Biochemist: The target is a Fur family transcriptional regulator from Mycobacterium interjectum, with this sequence: MPSVARYAERLRSADLRVTRPRIAVLHSVHLNPHADTETIIEAVRACLPDVSRQAVYDILHALTDVGLLRRVQPPGSVARYETRVGDNHHHMVCRSCGAIADVDCAVGASPCLT

The starting nanobody, numbered sequentially along its chain, is: QVQLQESGGGLVQAGGSLRLSCAASGSLDFVLRMGWYRQAPGKQRELVAAITDDGNTKYANSVKGRFTISRDNAANTVYLQMNSLKPEDTAVYYCNVEAFPDGDELQDYWGQGTQVTVSS

This is the structural model for those sequences.
């Protein structure tokens, strides 16, 4: 389980103030990759009942804008979110499979290394 | 309404030891990170050591192997054991606490500082 300190580090590296709702959204998307907004809202509110739906929408947009989340919306479907899995955008130094801290082997920024 | 109580500074001969303490009290919900920074005259404040709620530690390269940080989560107190002190360690040492108070935003709290002077 990623610790609160790890989520706080991610937020700081993106120049965002660290807040409980932002951590909860990051954690919820981490646990539910490709979740739609309703699933994320339910997960966040299970831990933080006072957080509004609008706050979760705003956080999802903000985290996507700074690159901590990726939003995908197929035509005719709802938006879904995933963490930027790959820190691999930041770890594209590996041309073949070489494990860096949290990367399998990233050469073209793809997690398909194996 | 968060208060930090620092203690343990003073004058010591090179090669000696000191132990700093900092207890956090007040309206705190969750203490994420506790640590120590230091500032010598004419220099910028620099991190010395930090410890997170899960026990992970970070040290400045200049103090690794000589300083040990620890915390007591029940007492919201952080300790810095400083061994093999050098004149270069002379500085004001500041306790830093990152915590969620009653609100949702992580806040930084700073002690008033305690002088550590290492004579040769």

Structural biologist: All the structures and outcomes here are computed predictions, and no binding has been measured.

Biochemist: What happens if the nanobody changes aspartate 53 to lysine and aspartate 104 to serine?

Structural biologist: That variant is expected to be a much weaker binder, with no reliable pose. Originally, Asp53 in CDR2 only grazes the target's Ala5, while Asp104 in CDR3 shares a backbone hydrogen bond with the target's Arg20 and rests against Arg20 and Pro21. Losing acidic groups may be costly on this arginine-rich surface. The starting design remains the running best.

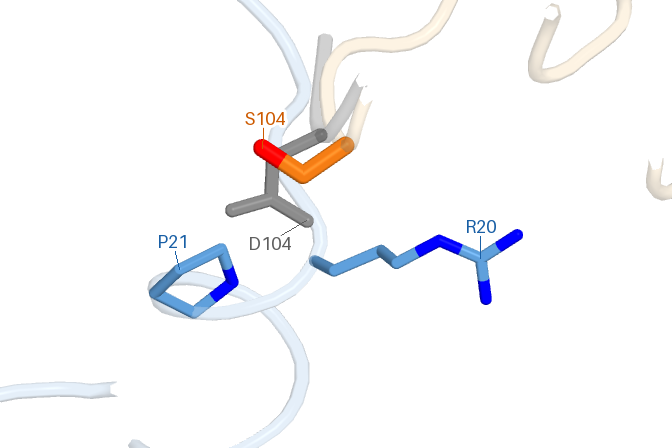
Aspartate 104 to serine near target Arg20 and Pro21, overlaid on the earlier pose, with the old side chain gray, the new one orange and target residues blue. Each close-up shows one of several predicted models, with close polar atoms joined by dashes; the description keeps to bonds found in a majority of the models.

Biochemist: How about methionine replacing aspartate in CDR1, so aspartate 29 to methionine, along with leucine 32 to valine?

Structural biologist: This is expected to be a stronger binder, and it becomes the running best. Met29 lies against the target's Arg20, where aspartate formed a salt bridge. The smaller Val32 keeps leucine's contacts with the target's Val4 and Ala5, and the binder's Asp53 gains a hydrogen bond to the Ala5 backbone. Valine may let that helix sit closer, though the two changes cannot be separated.

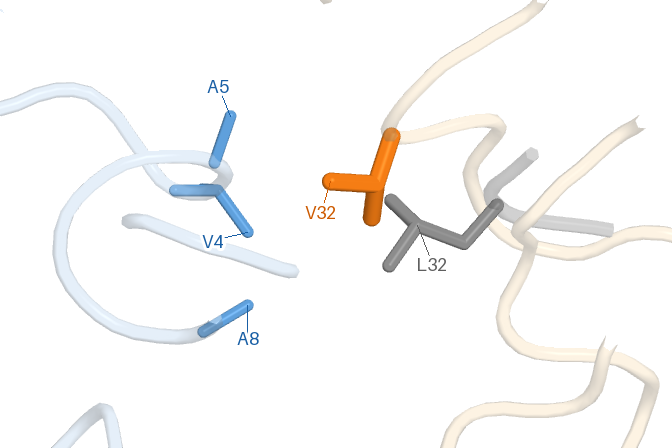
Leucine 32 to valine beside target Val4, Ala5 and Ala8.

Biochemist: On that background, what about threonine 52 to phenylalanine and aspartate 104 to glutamine?

Structural biologist: A weaker binder is expected, so neither is kept. Phe52 in CDR2 touches the target's Ala5 just as threonine does, and the binder's Asp53 picks up Val4. Gln104 retains the backbone bond to the target's Arg20, but loses the Pro21 contact and the salt bridge that Asp104 now makes with Arg20. Removing that charge is a plausible cause.

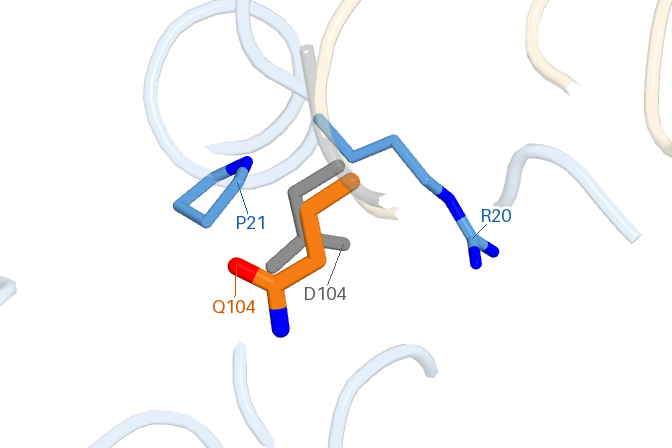
Aspartate 104 to glutamine beside target Arg20 and Pro21.

Biochemist: And phenylalanine 30 to isoleucine with aspartate 54 to methionine?

Structural biologist: The variant is expected to be a far weaker binder and is dropped. Phe30 sits against the target's Val4, whereas Ile30 misses it and only brushes Leu113. Met54 still touches the target's Ser3, without aspartate's hydrogen bond. The binder also loses Met29's contact with Arg20 and Asp53's bond to Ala5, suggesting that both CDR1 and CDR2 sit less snugly.

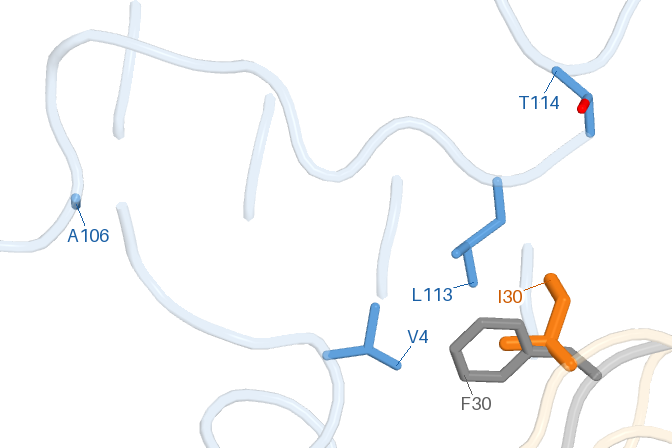
Phenylalanine 30 to isoleucine among target Val4, Ala106, Leu113 and Thr114.

Biochemist: What do aspartate 53 to arginine and leucine 106 to tryptophan do?

Structural biologist: They are expected to give a much weaker binder, and no dependable pose emerges. In the running best, which stays, Asp53 bonds to the backbone of the target's Ala5, and Leu106 in CDR3 meets the target's Val18 through both packing and a backbone hydrogen bond. Arginine cannot accept a hydrogen bond as aspartate does, and tryptophan may be too bulky.

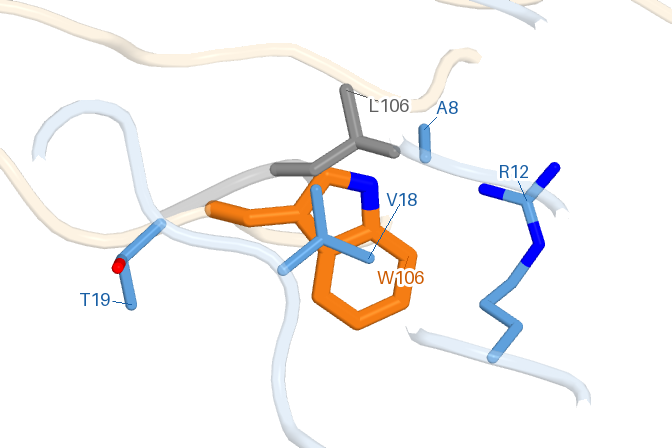
Leucine 106 to tryptophan near target Ala8, Arg12, Val18 and Thr19.

Biochemist: Suppose we take threonine 52 to isoleucine and proline 101 to alanine.

Structural biologist: We expect a stronger binder, and both changes enter the running best. Ile52 keeps the contact with the target's Ala5, offering that methyl group a fully nonpolar partner, and the binder's Asp53 now also touches Val4. Position 101 has no lasting target contact as either proline or alanine, so any contribution from it would presumably come through the shape of CDR3.

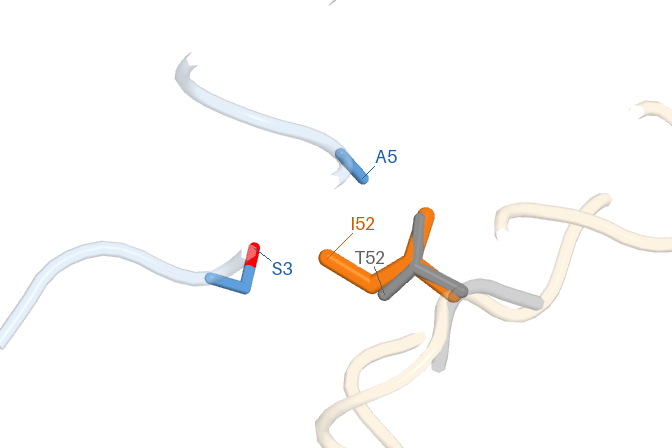
Threonine 52 to isoleucine beside target Ser3 and Ala5.

Biochemist: What about isoleucine 52 to lysine and aspartate 54 to arginine?

Structural biologist: The pair is expected to make a weaker binder and is set aside. Lys52 still touches the target's Ala5 and adds a salt bridge to Glu9. Arg54 keeps aspartate's contact with the target's Ser3 and adds a hydrogen bond to the Met1 backbone. These contacts don't explain the decline, although exposed polar interactions often yield little because they compete with water.

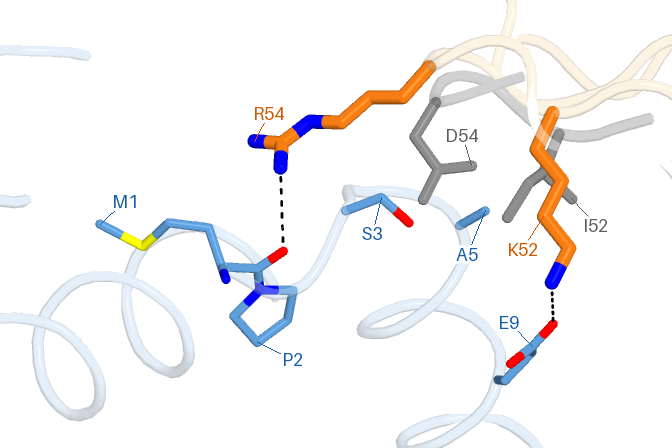
Aspartate 54 to arginine and isoleucine 52 to lysine near target Met1, Pro2, Ser3, Ala5 and Glu9.

Biochemist: How does valine 32 to threonine fare with glycine 103 to arginine?

Structural biologist: It is expected to be a weaker binder, leaving the running best unchanged. Thr32 meets the target's Val4 and Ala5 as valine does, but brings a hydroxyl to a nonpolar patch. Arg103, like glycine, only skims the target's Arg20, and the like charges may repel. In CDR2, Ile52 gains the target's Arg6, while Asp53 trades its Val4 contact for a hydrogen bond to Ser3.

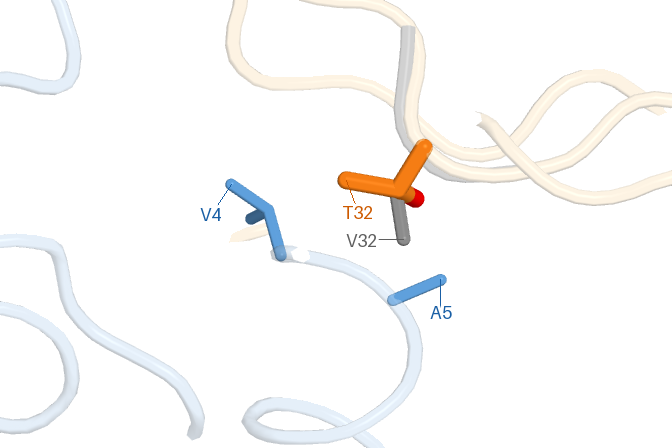
Valine 32 to threonine beside target Val4 and Ala5, with the old binder overlaid on the new pose.

Biochemist: And aspartate 53 to asparagine plus phenylalanine 100 to tyrosine?

Structural biologist: Conservative as they look, the expected result is a far weaker binder without a trustworthy pose, so both are discarded. Asp53 now touches the target's Ser3 and Val4 and bonds to the backbone of Val4 and Ala5. A negative charge suits the exposed amides at the start of a helix, and asparagine lacks it. Phe100 in CDR3 nestles against the target's Thr19, Arg20 and Ile23, where an extra hydroxyl may not fit.

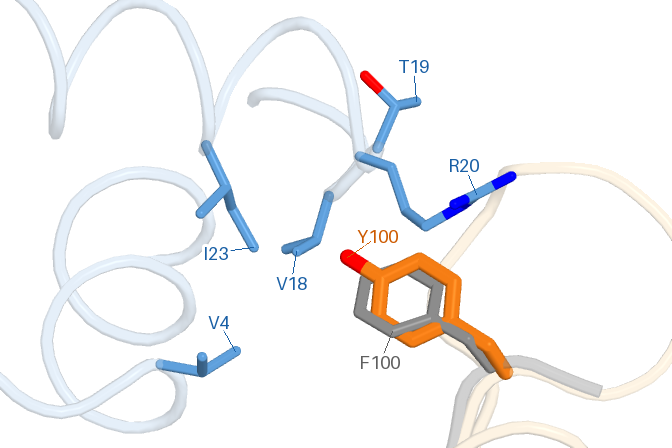
Phenylalanine 100 to tyrosine among target Val4, Val18, Thr19, Arg20 and Ile23, overlaid on the earlier pose.

Biochemist: What follows from methionine 29 to aspartate and aspartate 108 to glutamate?

Structural biologist: This one is expected to be a stronger binder and takes over as the running best. Asp29 keeps methionine's packing against the target's Arg20 and restores the salt bridge. The binder's Ala101 gains a backbone hydrogen bond to Arg20, and Asp104 gains packing against it. Neither residue at 108 holds a steady target contact. The closer grip on Arg20 is a likely explanation, though neither change is seen alone.

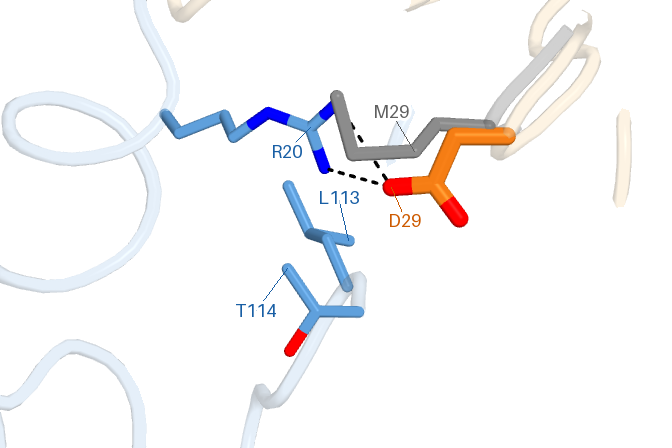
Methionine 29 to aspartate near target Arg20, Leu113 and Thr114.

Biochemist: From there, what about isoleucine 52 to threonine and aspartate 104 to proline?

Structural biologist: That is expected to be a weaker binder, and it is not carried forward. Thr52 still touches the target's Ala5. Pro104 preserves the backbone bond to the target's Arg20 but gives up the salt bridge and the packing on Arg20 and Pro21. The binder's Ala101 and Gly103 lose their bonds to Arg20 too, and Asp53 loses its packing on Val4. Asp104 may help organize the surrounding loop.

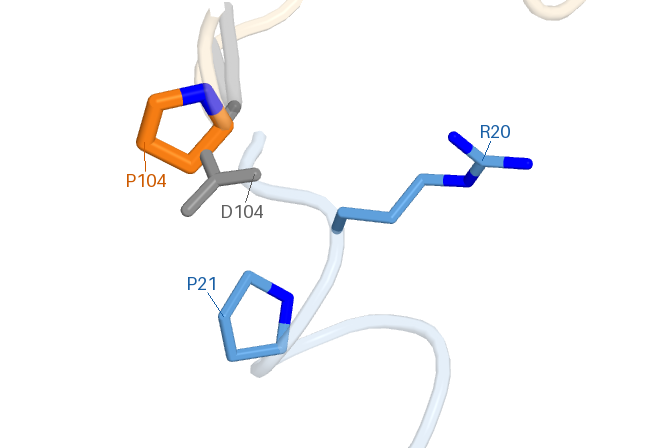
Aspartate 104 to proline beside target Arg20 and Pro21.

Biochemist: How about asparagine 56 to phenylalanine and phenylalanine 100 to arginine?

Structural biologist: A much weaker binder is expected, with no credible pose, so the running best stands. Asn56 in CDR2 has no persistent target contact, whereas Phe100 touches the target's Thr19, Arg20, Ile23 and now Leu113. Suspicion therefore falls on Arg100, which would put a positive charge in a largely nonpolar site next to another arginine.

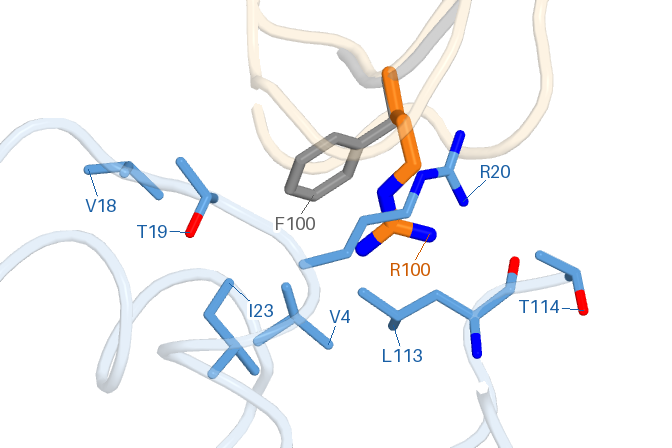
Phenylalanine 100 to arginine among target Val4, Val18, Thr19, Arg20, Ile23, Leu113 and Thr114, overlaid on the earlier pose.

Biochemist: What if we change aspartate 53 to glycine and phenylalanine 100 to leucine?

Structural biologist: The variant is expected to be a far weaker binder, cannot be placed with confidence, and is dropped. Glycine has no side chain to bond to the backbone of the target's Val4 and Ala5. Leucine is hydrophobic but may not fill the space the ring occupies against the target's Thr19, Arg20, Ile23 and Leu113. Either loss could be responsible.

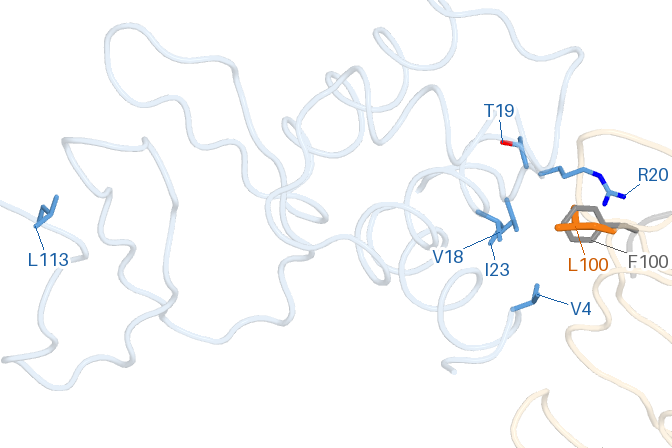
Phenylalanine 100 to leucine among target Val4, Val18, Thr19, Arg20, Ile23 and Leu113.

Biochemist: And aspartate 104 to glutamate together with leucine 106 to tyrosine?

Structural biologist: Together they are expected to make a much weaker binder, so neither stays. Glu104 keeps the charge yet hardly reaches the target's Arg20, losing the salt bridge, backbone bond and packing. Tyr106 touches the target's Ala8, Arg12 and Val18 and hydrogen bonds to Arg12, but loses leucine's backbone bond to Val18. The binder's Ala101 loses its bond to Arg20, and Glu105 its packing on Arg17. The larger side chains may push CDR3 out of place.

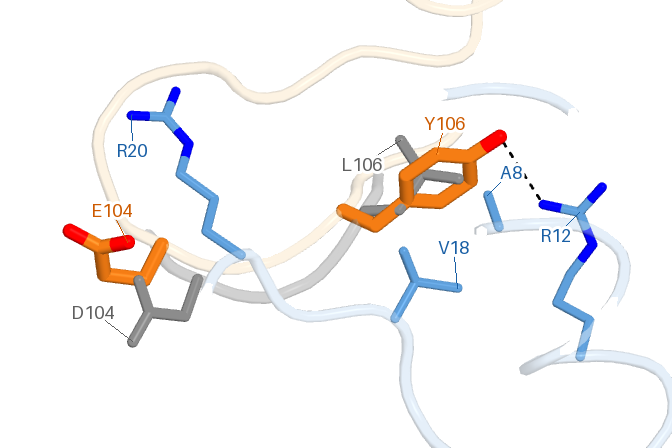
Leucine 106 to tyrosine and aspartate 104 to glutamate near target Ala8, Arg12, Val18 and Arg20, with the old binder overlaid on the new pose.

Biochemist: What comes of phenylalanine 100 to arginine with leucine 106 to lysine?

Structural biologist: We expect a far weaker binder, with no reliable pose, and keep the running best. Two hydrophobic anchors go at once: the ring beside the target's Arg20 and Ile23, and the leucine on Val18. Their positively charged replacements probably suit neither those sites nor the target's nearby arginines.

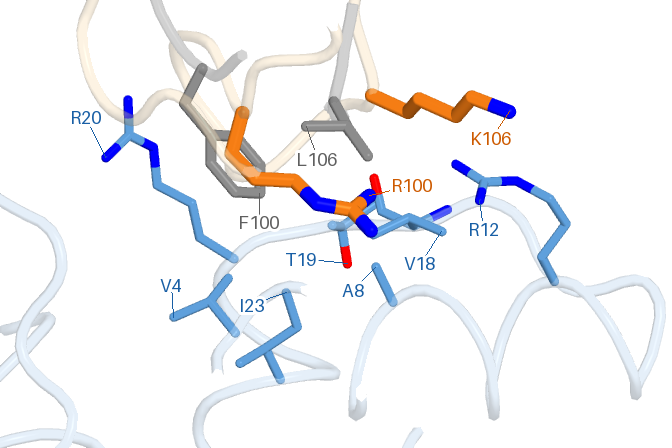
Phenylalanine 100 to arginine and leucine 106 to lysine near target Val4, Ala8, Arg12, Val18, Thr19, Arg20 and Ile23, overlaid on the earlier pose.

Biochemist: And aspartate 29 to valine with aspartate 104 to alanine?

Structural biologist: This is expected to be a weaker binder and is not kept. Both salt bridges to the target's Arg20 disappear. Val29 only grazes it, Ala104 retains just the backbone bond, and the binder's Ala101 loses its bond as well. Small nonpolar side chains seem poor substitutes for this pair of acids.

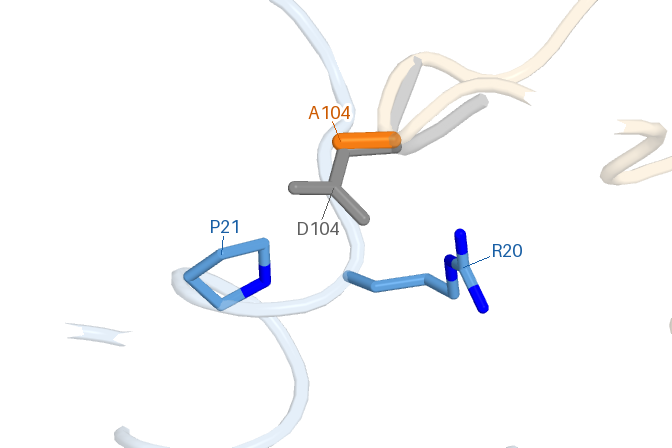
Aspartate 104 to alanine beside target Arg20 and Pro21.

Biochemist: Which design is best overall?

Structural biologist: The one with leucine 32 to valine, threonine 52 to isoleucine, proline 101 to alanine and aspartate 108 to glutamate. It is expected to be a much stronger binder than the start, and its interface is confidently predicted.

Its sequence is: QVQLQESGGGLVQAGGSLRLSCAASGSLDFVVRMGWYRQAPGKQRELVAAIIDDGNTKYANSVKGRFTISRDNAANTVYLQMNSLKPEDTAVYYCNVEAFADGDELQEYWGQGTQVTVSS

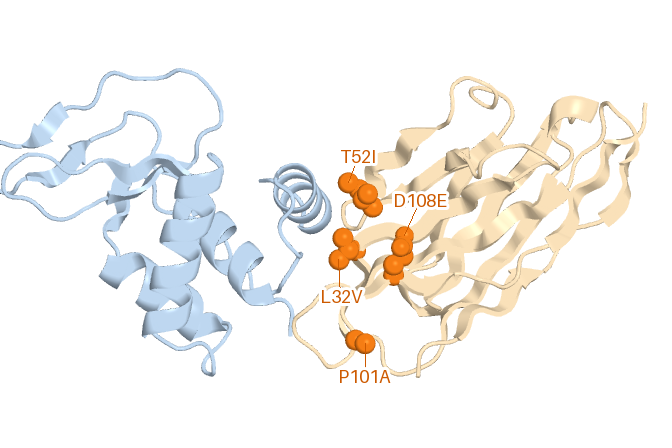
The whole final complex, with the target pale blue, the binder pale orange and side chains that differ from the start as orange spheres.

Biochemist: So what does this target want from a binder?

Structural biologist: The predictions favor acids facing its arginines: the binder's Asp29 and Asp104 at Arg20, Glu98 at Arg12 and Glu105 at Arg17, though the last two are never varied. They favor Phe100 against the target's Ile23 and Leu106 against Val18, with CDR3 backbone bonds to Val18 and Arg20. At the target's Val4 and Ala5, they favor nonpolar Phe30, Val32 and Ile52 on the binder, with Asp53 bonding to the backbone and Asp54 beside Ser3.

They disfavor added positive charge, bulkier residues at 106, and replacing Asp53, Phe100 or Asp104, even with close relatives. Because the changes all come in pairs, each preference is an inference.